Biochemist: The binder covers a surface of the ribonuclease P protein component from Actinomycetota that combines helices, an exposed strand edge and many arginines.

The target sequence is: MPVKPRTRAGSGRTLIGSSDISRVLREGSRRTGRVLVVYAFPSGRTTRAGYASPRSIGGAVARNRVRRLMREAWRAVQGSVREGFDVMIVGRPEVRGASLDEVATDLERLLEEAGVTA

The starting 66-residue minibinder is: SEETKRRIRDIILDFIDALFESGAVTVVADDDDDNYVYINANNGGAGDAAAIFEYLLELLDRVDSQ

Folding the sequences together gives this model.
Amino acid sequence: MPVKPRTRAGSGRTLIGSSDISRVLREGSRRTGRVLVVYAFPSGRTTRAGYASPRSIGGAVARNRVRRLMREAWRAVQGSVREGFDVMIVGRPEVRGASLDEVATDLERLLEEAGVTA
Amino acid sequence: SEETKRRIRDIILDFIDALFESGAVTVVADDDDDNYVYINANNGGAGDAAAIFEYLLELLDRVDSQ
Repeated sequence: MPVKPRTRAGSGRTLIGSSDISRVLREGSRRTGRVLVVYAFPSGRTTRAGYASPRSIGGAVARNRVRRLMREAWRAVQGSVREGFDVMIVGRPEVRGASLDEVATDLERLLEEAGVTA
Repeated sequence: SEETKRRIRDIILDFIDALFESGAVTVVADDDDDNYVYINANNGGAGDAAAIFEYLLELLDRVDSQ
């Protein structure tokens, strides 16, 4: 499930921006799980998420799989996500061997602990 | 020391800021959901910038986790 590199050209997107990502990492609440770290910062606008995997996962196949798992885990919890947050979801090295269930369970718990889900 | 940890953490975060400000890495949106993004190297930038960003996040996790 690789998201193709796309420029932000054209539509005036509401993407979480680089300064917002930096603020989330610097000032957000930090919750650590078995396979993920979640940073959350109250932004007062539509909730947005950024994702990153660790370098130690390995080659392109493993990294692509992890991206897909994290995207699917995010989709599974989106219905419970409250508005008003910027969220950064970072894979720990242990995510490489994780199942979708493990990633989704970790994500749901960490978001709940951070107050992002209702 | 706790002061040293904070300084290291700030240095890591400042480096991440520099990667974004220089354009070496960029935010990439999912086609179907503008509220879900990932970080990638700029096509015209340094080839290892995304890897550096990922290492910096790993270091940040280590500093915070001890």

How do they meet?

Structural biologist: Every structure and outcome here comes from computation, not from an assay. The binder's first helix lies against target Ile21, Leu25 and Arg26, its second strand pairs with target Ala49 and Tyr51, and its second helix reaches target Arg30, Arg55 and Arg92. Each design is built on and compared with the best so far, the working design.

Biochemist: How does p.Asp30Val bind compared with the start?

Structural biologist: More weakly, in the prediction. Binder Asp30, in a loop, forms a salt bridge with target Arg71. Valine cannot, and rests against target Thr14 instead. The pose shifts, and binder Asn35 loses its backbone hydrogen bond with target Ala49, so the charge may help position the loop.

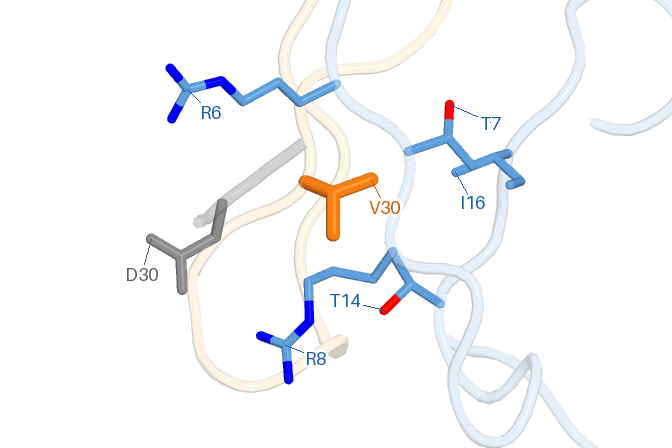
Binder p.Asp30Val near target Thr14 and Ile16, with the old binder overlaid on the new pose, the old side chain gray, the new orange and target residues blue. The close-ups each come from a single predicted structure, whose polar contacts are dashed; a bond that most other predictions lack is treated as absent in the text.

Biochemist: Which binds more tightly, p.Asp10Met or the working design?

Structural biologist: Neither; they are predicted to be about equivalent, so aspartate stays. This first-helix position gives up its salt bridge with target Arg26, and methionine finds no lasting partner. Binder Asp14 and Asp17 also pair with that arginine, which may cushion the loss.

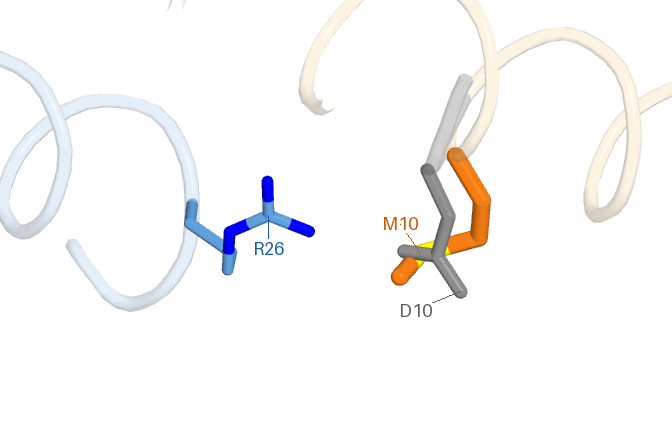
Binder p.Asp10Met beside target Arg26.

Biochemist: True or false: p.Asp33Gly strengthens binding.

Structural biologist: False; predicted binding weakens. The loop aspartate hydrogen-bonds to target Gln78, whereas glycine only grazes target Arg13. Binder Asn35 also loses its backbone bond with target Ala49, perhaps because glycine loosens the approach to the strand.

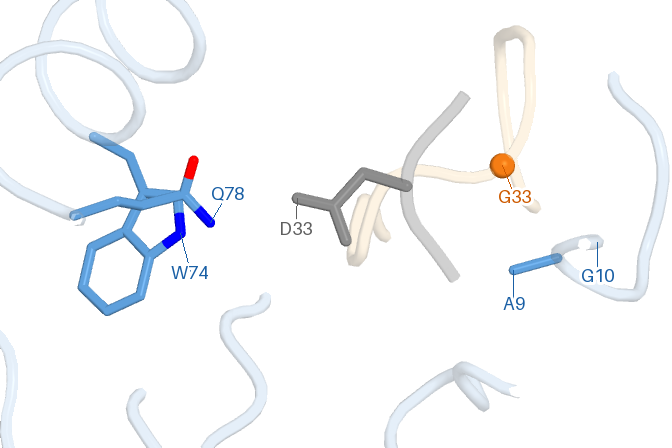
Binder p.Asp33Gly with target Trp74 and Gln78.

Biochemist: What do you expect p.Leu60Phe to do to complex formation?

Structural biologist: The complex is predicted to be strongly disfavoured. Leucine, on the second helix, just brushes target Tyr39, while phenylalanine packs against it. That added contact doesn't explain the drop, though the rigid ring may fit poorly.

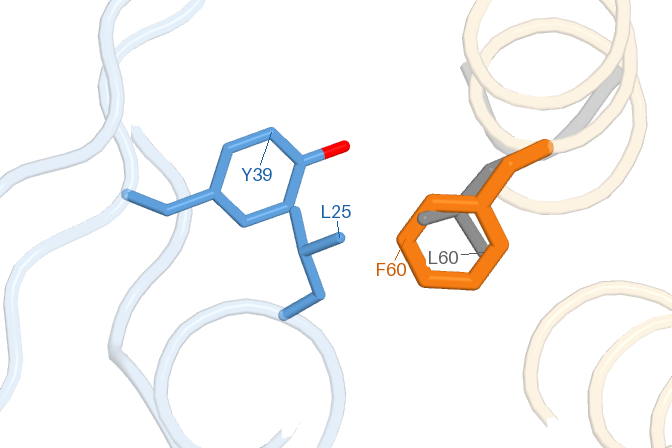
Binder p.Leu60Phe with target Leu25 and Tyr39.

Biochemist: Is p.Tyr36Leu a gain-of-affinity substitution?

Structural biologist: Yes, predicted affinity improves, and this becomes the working design. Tyrosine on the second strand lies against target Tyr51, Arg71 and Trp74. Leucine keeps those partners and adds target Ala49, suggesting that a smaller aliphatic group settles better into this patch. Elsewhere, binder Asp61 gains a salt bridge with target Arg30.

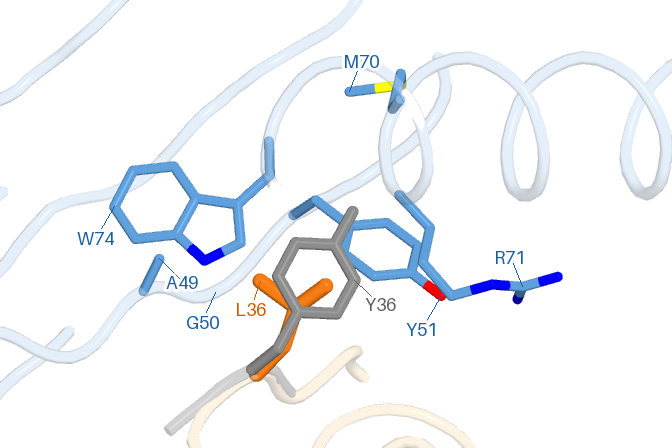
Binder p.Tyr36Leu among target Ala49, Tyr51, Arg71 and Trp74.

Biochemist: Frankly, is p.Phe20Met bad news for binding?

Structural biologist: Yes, modelled binding suffers badly. Both side chains reach from the first helix to target Ser18 and Ile21, although binder Val27 loses contact with that serine. With such similar partners, the cause is uncertain; flexible methionine may be a poor substitute for a broad, flat ring.

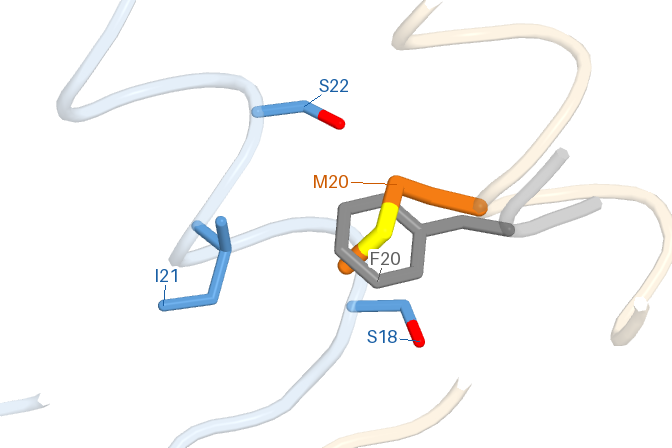
Binder p.Phe20Met with target Ser18, Ile21 and Ser22.

Biochemist: How does p.Asp33Gly/p.Ala51Pro/p.Glu54Asn compare with the working design?

Structural biologist: It is predicted to bind more weakly. Binder Asp33 now pairs with target Arg75, and glycine removes that bridge. On the binder's second helix, Pro51 touches target Arg55 as alanine does, while Asn54 trades a salt bridge with target Arg63 for a hydrogen bond to target Ser53's backbone and contact with target Pro54. Lost charge pairing is plausible, but blame can't be apportioned.

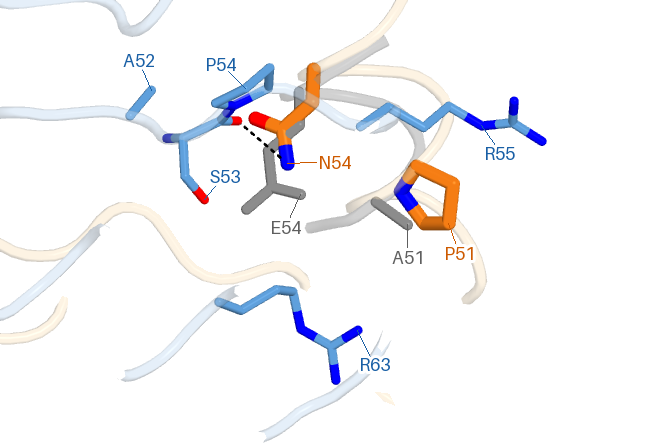
Binder p.Ala51Pro/p.Glu54Asn with target Ser53, Pro54, Arg55 and Arg63.

Biochemist: Which holds the target better, p.Phe20Leu/p.Leu60Ala/p.Asp64Tyr or the working design?

Structural biologist: The working design, by a wide predicted margin. There, binder Phe20 covers target Ser18 and Ile21, binder Leu60 rests on target Tyr39, and binder Asp64 pairs with target Arg30. The variant has no reliable placement, so its contacts are unknown. Smaller hydrophobic groups and the missing charge could all contribute.

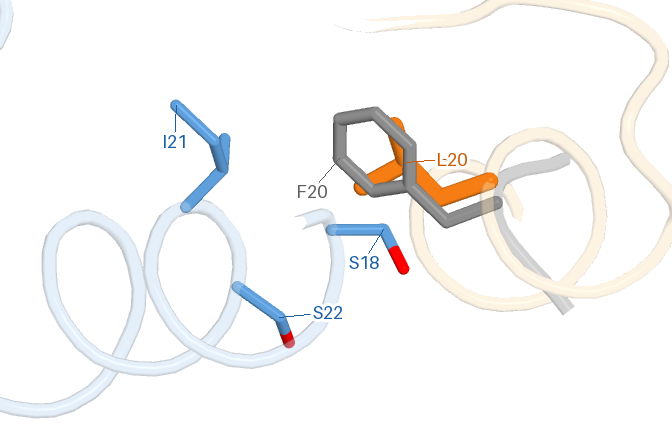
Binder p.Phe20Leu with target Ser18, Ile21 and Ser22.

Biochemist: True or false: p.Ile16Lys tightens binding.

Structural biologist: False; computed binding is far weaker. Isoleucine on the first helix sits against target Leu25, and the lysine variant cannot be placed with confidence. Burying a positive charge there, on an already basic target, is probably costly.

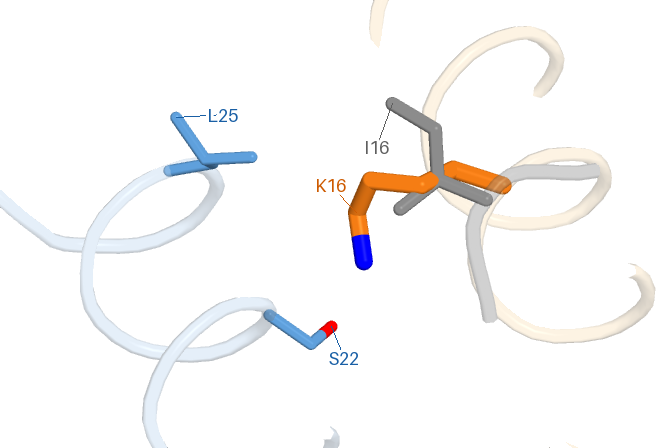
Binder p.Ile16Lys with target Ser22 and Leu25.

Biochemist: What is the forecast for p.Asp34Lys/p.Leu36Glu/p.Asp61Glu?

Structural biologist: Complex formation is predicted to be heavily disfavoured. In the working design, binder Asp34 hydrogen-bonds to target Gly10's backbone, binder Leu36 fills the patch by target Trp74, and binder Asp61 bridges target Arg30 and Arg92. No trustworthy arrangement emerges for the variant. Glutamate in the hydrophobic patch is a suspect, but isn't tested alone.

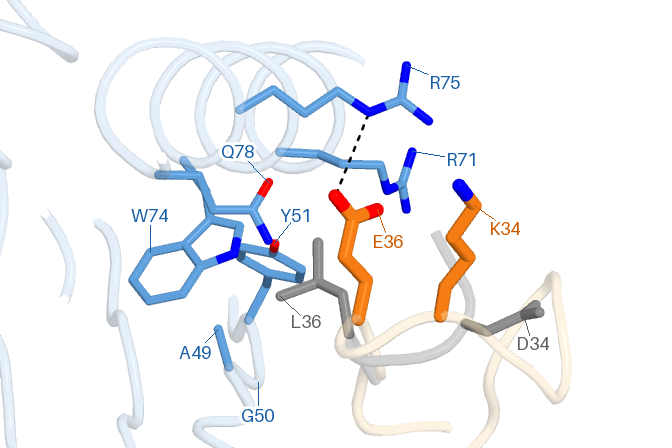
Binder p.Asp34Lys/p.Leu36Glu with target Tyr51, Arg71, Trp74 and Arg75.

Biochemist: Does p.Leu13Tyr gain affinity?

Structural biologist: No, it sharply reduces predicted affinity. Like leucine, tyrosine on the first helix contacts target Leu25 and Arg26, but hydrogen bonding moves from that arginine to target Leu25's backbone. Binder Arg9 loses its bond to the same backbone, and binder Leu60 leaves target Tyr39. The larger ring may displace its neighbours.

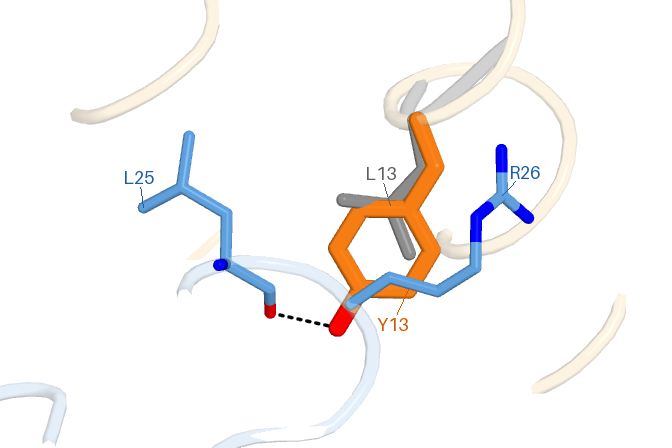
Binder p.Leu13Tyr with target Leu25 and Arg26.

Biochemist: Describe how p.Ile12Val/p.Val27Ala/p.Tyr38Ala binds.

Structural biologist: More weakly than the working design, by prediction. Binder position 12 has no persistent target contact either way. On the strands, binder Val27 packs against target Ser18, whereas alanine merely skims target Ile16 and Ile21; binder Ala38 still meets target Tyr51, without tyrosine's ring. Together, these truncations may thin the interface or the binder's core.

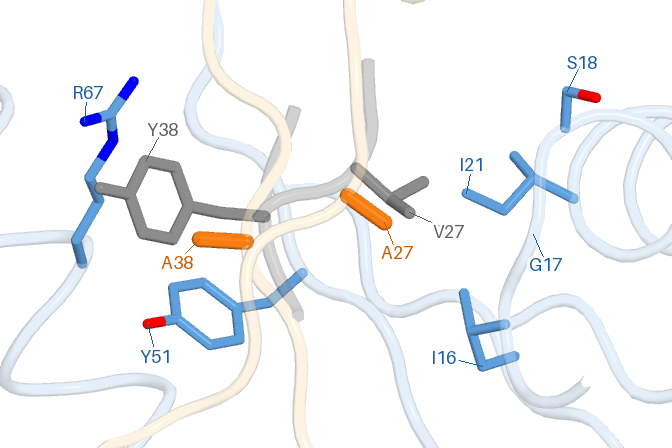
Binder p.Val27Ala/p.Tyr38Ala with target Ile16, Ser18, Ile21 and Tyr51.

Biochemist: Between p.Leu13Tyr/p.Leu60Asp/p.Asp64Glu and the working design, which binds more tightly?

Structural biologist: The working design is predicted to, by far. Binder Asp60 replaces packing against target Tyr39 with a hydrogen bond, and bridges to target Arg30, while binder Glu64 touches that arginine without the former salt bridge. Binder Tyr13 again bonds to target Leu25's backbone as binder Arg9 lets go. That substitution is very costly alone, so the others are hard to judge.

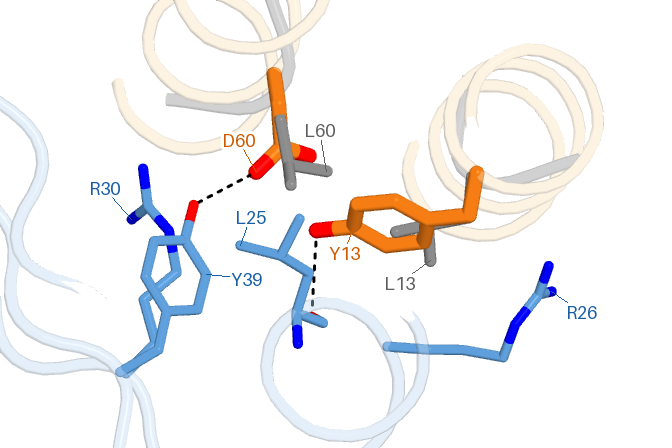
Binder p.Leu13Tyr/p.Leu60Asp with target Leu25, Arg26, Arg30 and Tyr39.

Biochemist: True or false: p.Gly47Pro strengthens binding.

Structural biologist: True, predicted binding improves, and Pro47 joins Leu36 in the working design. Neither glycine nor proline makes a stable target contact here, so contacts don't explain it. Proline restricts the backbone and may steady the loop leading into the second helix.

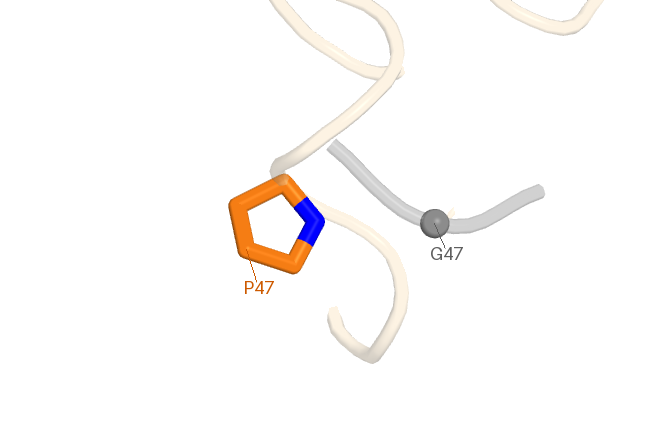
Binder p.Gly47Pro, with the old binder overlaid on the new pose and no target residue near enough to draw.

Biochemist: Does p.Val37Ile favour or disfavour the complex?

Structural biologist: It is predicted to disfavour it strongly. This second-strand residue keeps its backbone bonds with target Ala49 and Tyr51 and its contact with target Ile16, but exchanges target Leu15 for Gly50. Binder Val27 comes away from target Gly17 and Ser18, and target Arg75 switches from binder Asp33 to Asp32. There may be no room for the extra carbon.

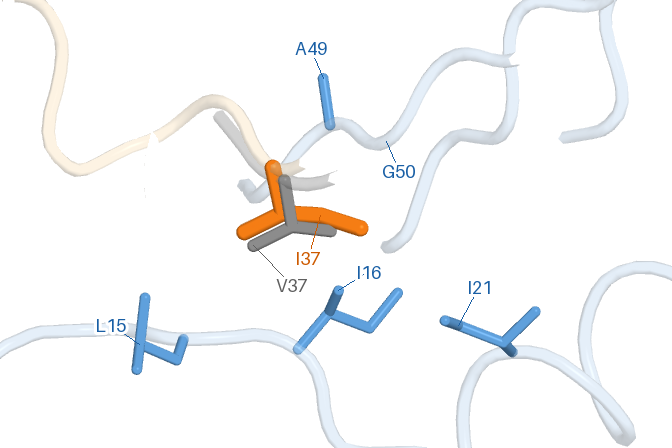
Binder p.Val37Ile with target Leu15, Ile16, Ala49 and Gly50.

Biochemist: Does p.Asp33Asn raise affinity?

Structural biologist: No, computed affinity is essentially unchanged, so the working design stands. Aspartate touches target Arg71 and pairs with target Arg75; asparagine instead hydrogen-bonds to target Gln78. The loop apparently can manage without this charge.

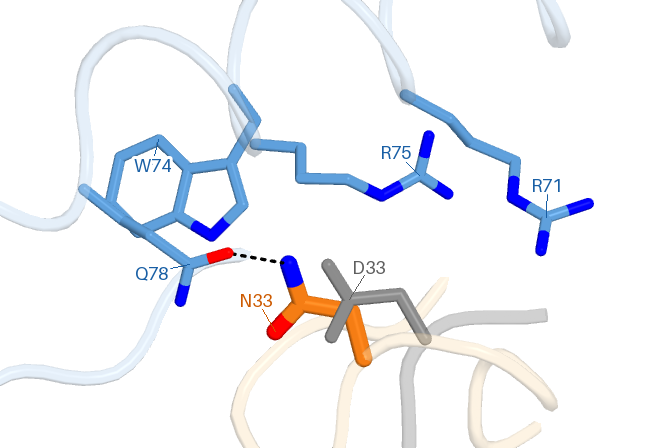
Binder p.Asp33Asn with target Arg71, Arg75 and Gln78.

Biochemist: Is p.Arg9Met/p.Asp33Ser/p.Ile39Leu bad news?

Structural biologist: Yes, predicted binding falls steeply. Binder Arg9, on the first helix, hydrogen-bonds to the backbone of target Leu25 and Arg26; methionine can't, and only grazes target Arg30. Binder Ser33 turns the salt bridge with target Arg75 into a hydrogen bond. On the second strand, binder Leu39 packs against target Ile21 and Met88, where isoleucine lightly touches target Ile21 and Tyr51. The lost backbone bonds may matter, but no substitution is isolated.

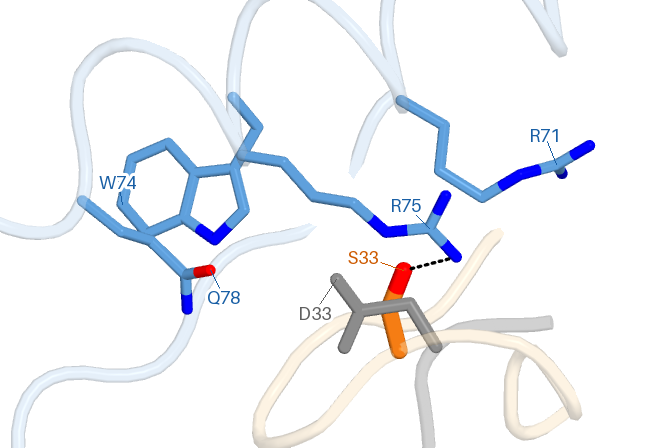
Binder p.Asp33Ser with target Arg71, Arg75 and Gln78.

Biochemist: How does p.Ala29Pro/p.Asp33Asn/p.Asp34Pro bind compared with the working design?

Structural biologist: More tightly, in the prediction, and all three are kept. On the first strand, binder Pro29 packs against target Leu15, which alanine scarcely reaches. Binder Asn33 swaps the bridge with target Arg75 for a hydrogen bond to target Arg71's backbone, while binder Pro34, like aspartate, just brushes target Leu15. Binder Leu36 also picks up target Gly50, and binder Ile39 target Ile21. Since p.Asp33Asn alone is neutral, the prolines probably contribute, perhaps by stiffening this segment, though their separate roles are unknown.

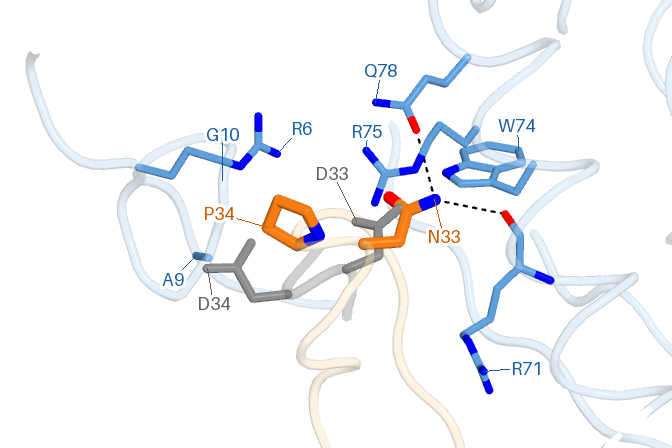
Binder p.Asp33Asn/p.Asp34Pro with target Gly10, Arg71, Trp74 and Arg75.

Biochemist: Which design is best overall?

Structural biologist: The one carrying p.Ala29Pro/p.Asp33Asn/p.Asp34Pro/p.Tyr36Leu/p.Gly47Pro. It is predicted to bind far better than the start, with a confidently modelled interface.

Its sequence is: SEETKRRIRDIILDFIDALFESGAVTVVPDDDNPNLVYINANNGGAPDAAAIFEYLLELLDRVDSQ

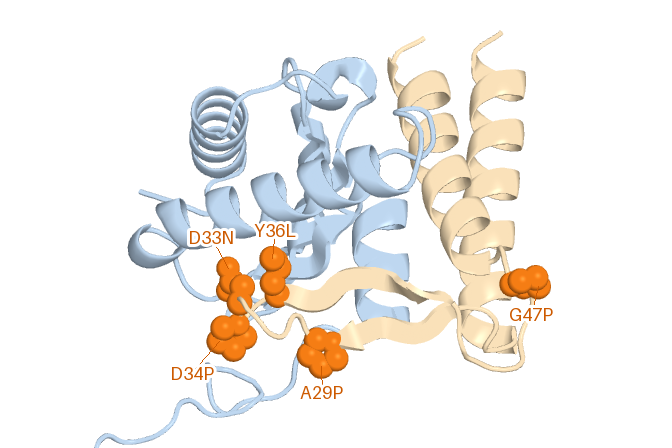
The whole final complex, with the target pale blue, the binder pale orange and side chains that differ from the start as orange spheres.

Biochemist: So what does this target want from a binder?

Structural biologist: The predictions favour closely fitted hydrophobic side chains around a paired strand. Binder Val37 bonds through its backbone to target Ala49 and Tyr51, with leucine preferred over tyrosine at binder position 36, beside target Trp74. Binder Leu13, Ile16 and Phe20 cover the target helix from Ser18 to Arg26, and binder Leu60 meets target Tyr39.

Around that core, the favoured design sets acids against arginines: binder Asp30 with target Arg71, binder Glu54 with target Arg55 and Arg67, and binder Asp61 and Asp64 with target Arg30. It also keeps binder Arg9's bonds to the target backbone. The charges at binder positions 10 and 33 look dispensable, though the latter fares better with asparagine than with glycine. Proline is favoured at binder position 47, and at 29 and 34 in combination with Asn33.

In the binder, the predictions argue against bulkier residues at 13, 37 and 60, lysine at 16, giving up the ring at 20 or the acid at 30, and glycine at 33.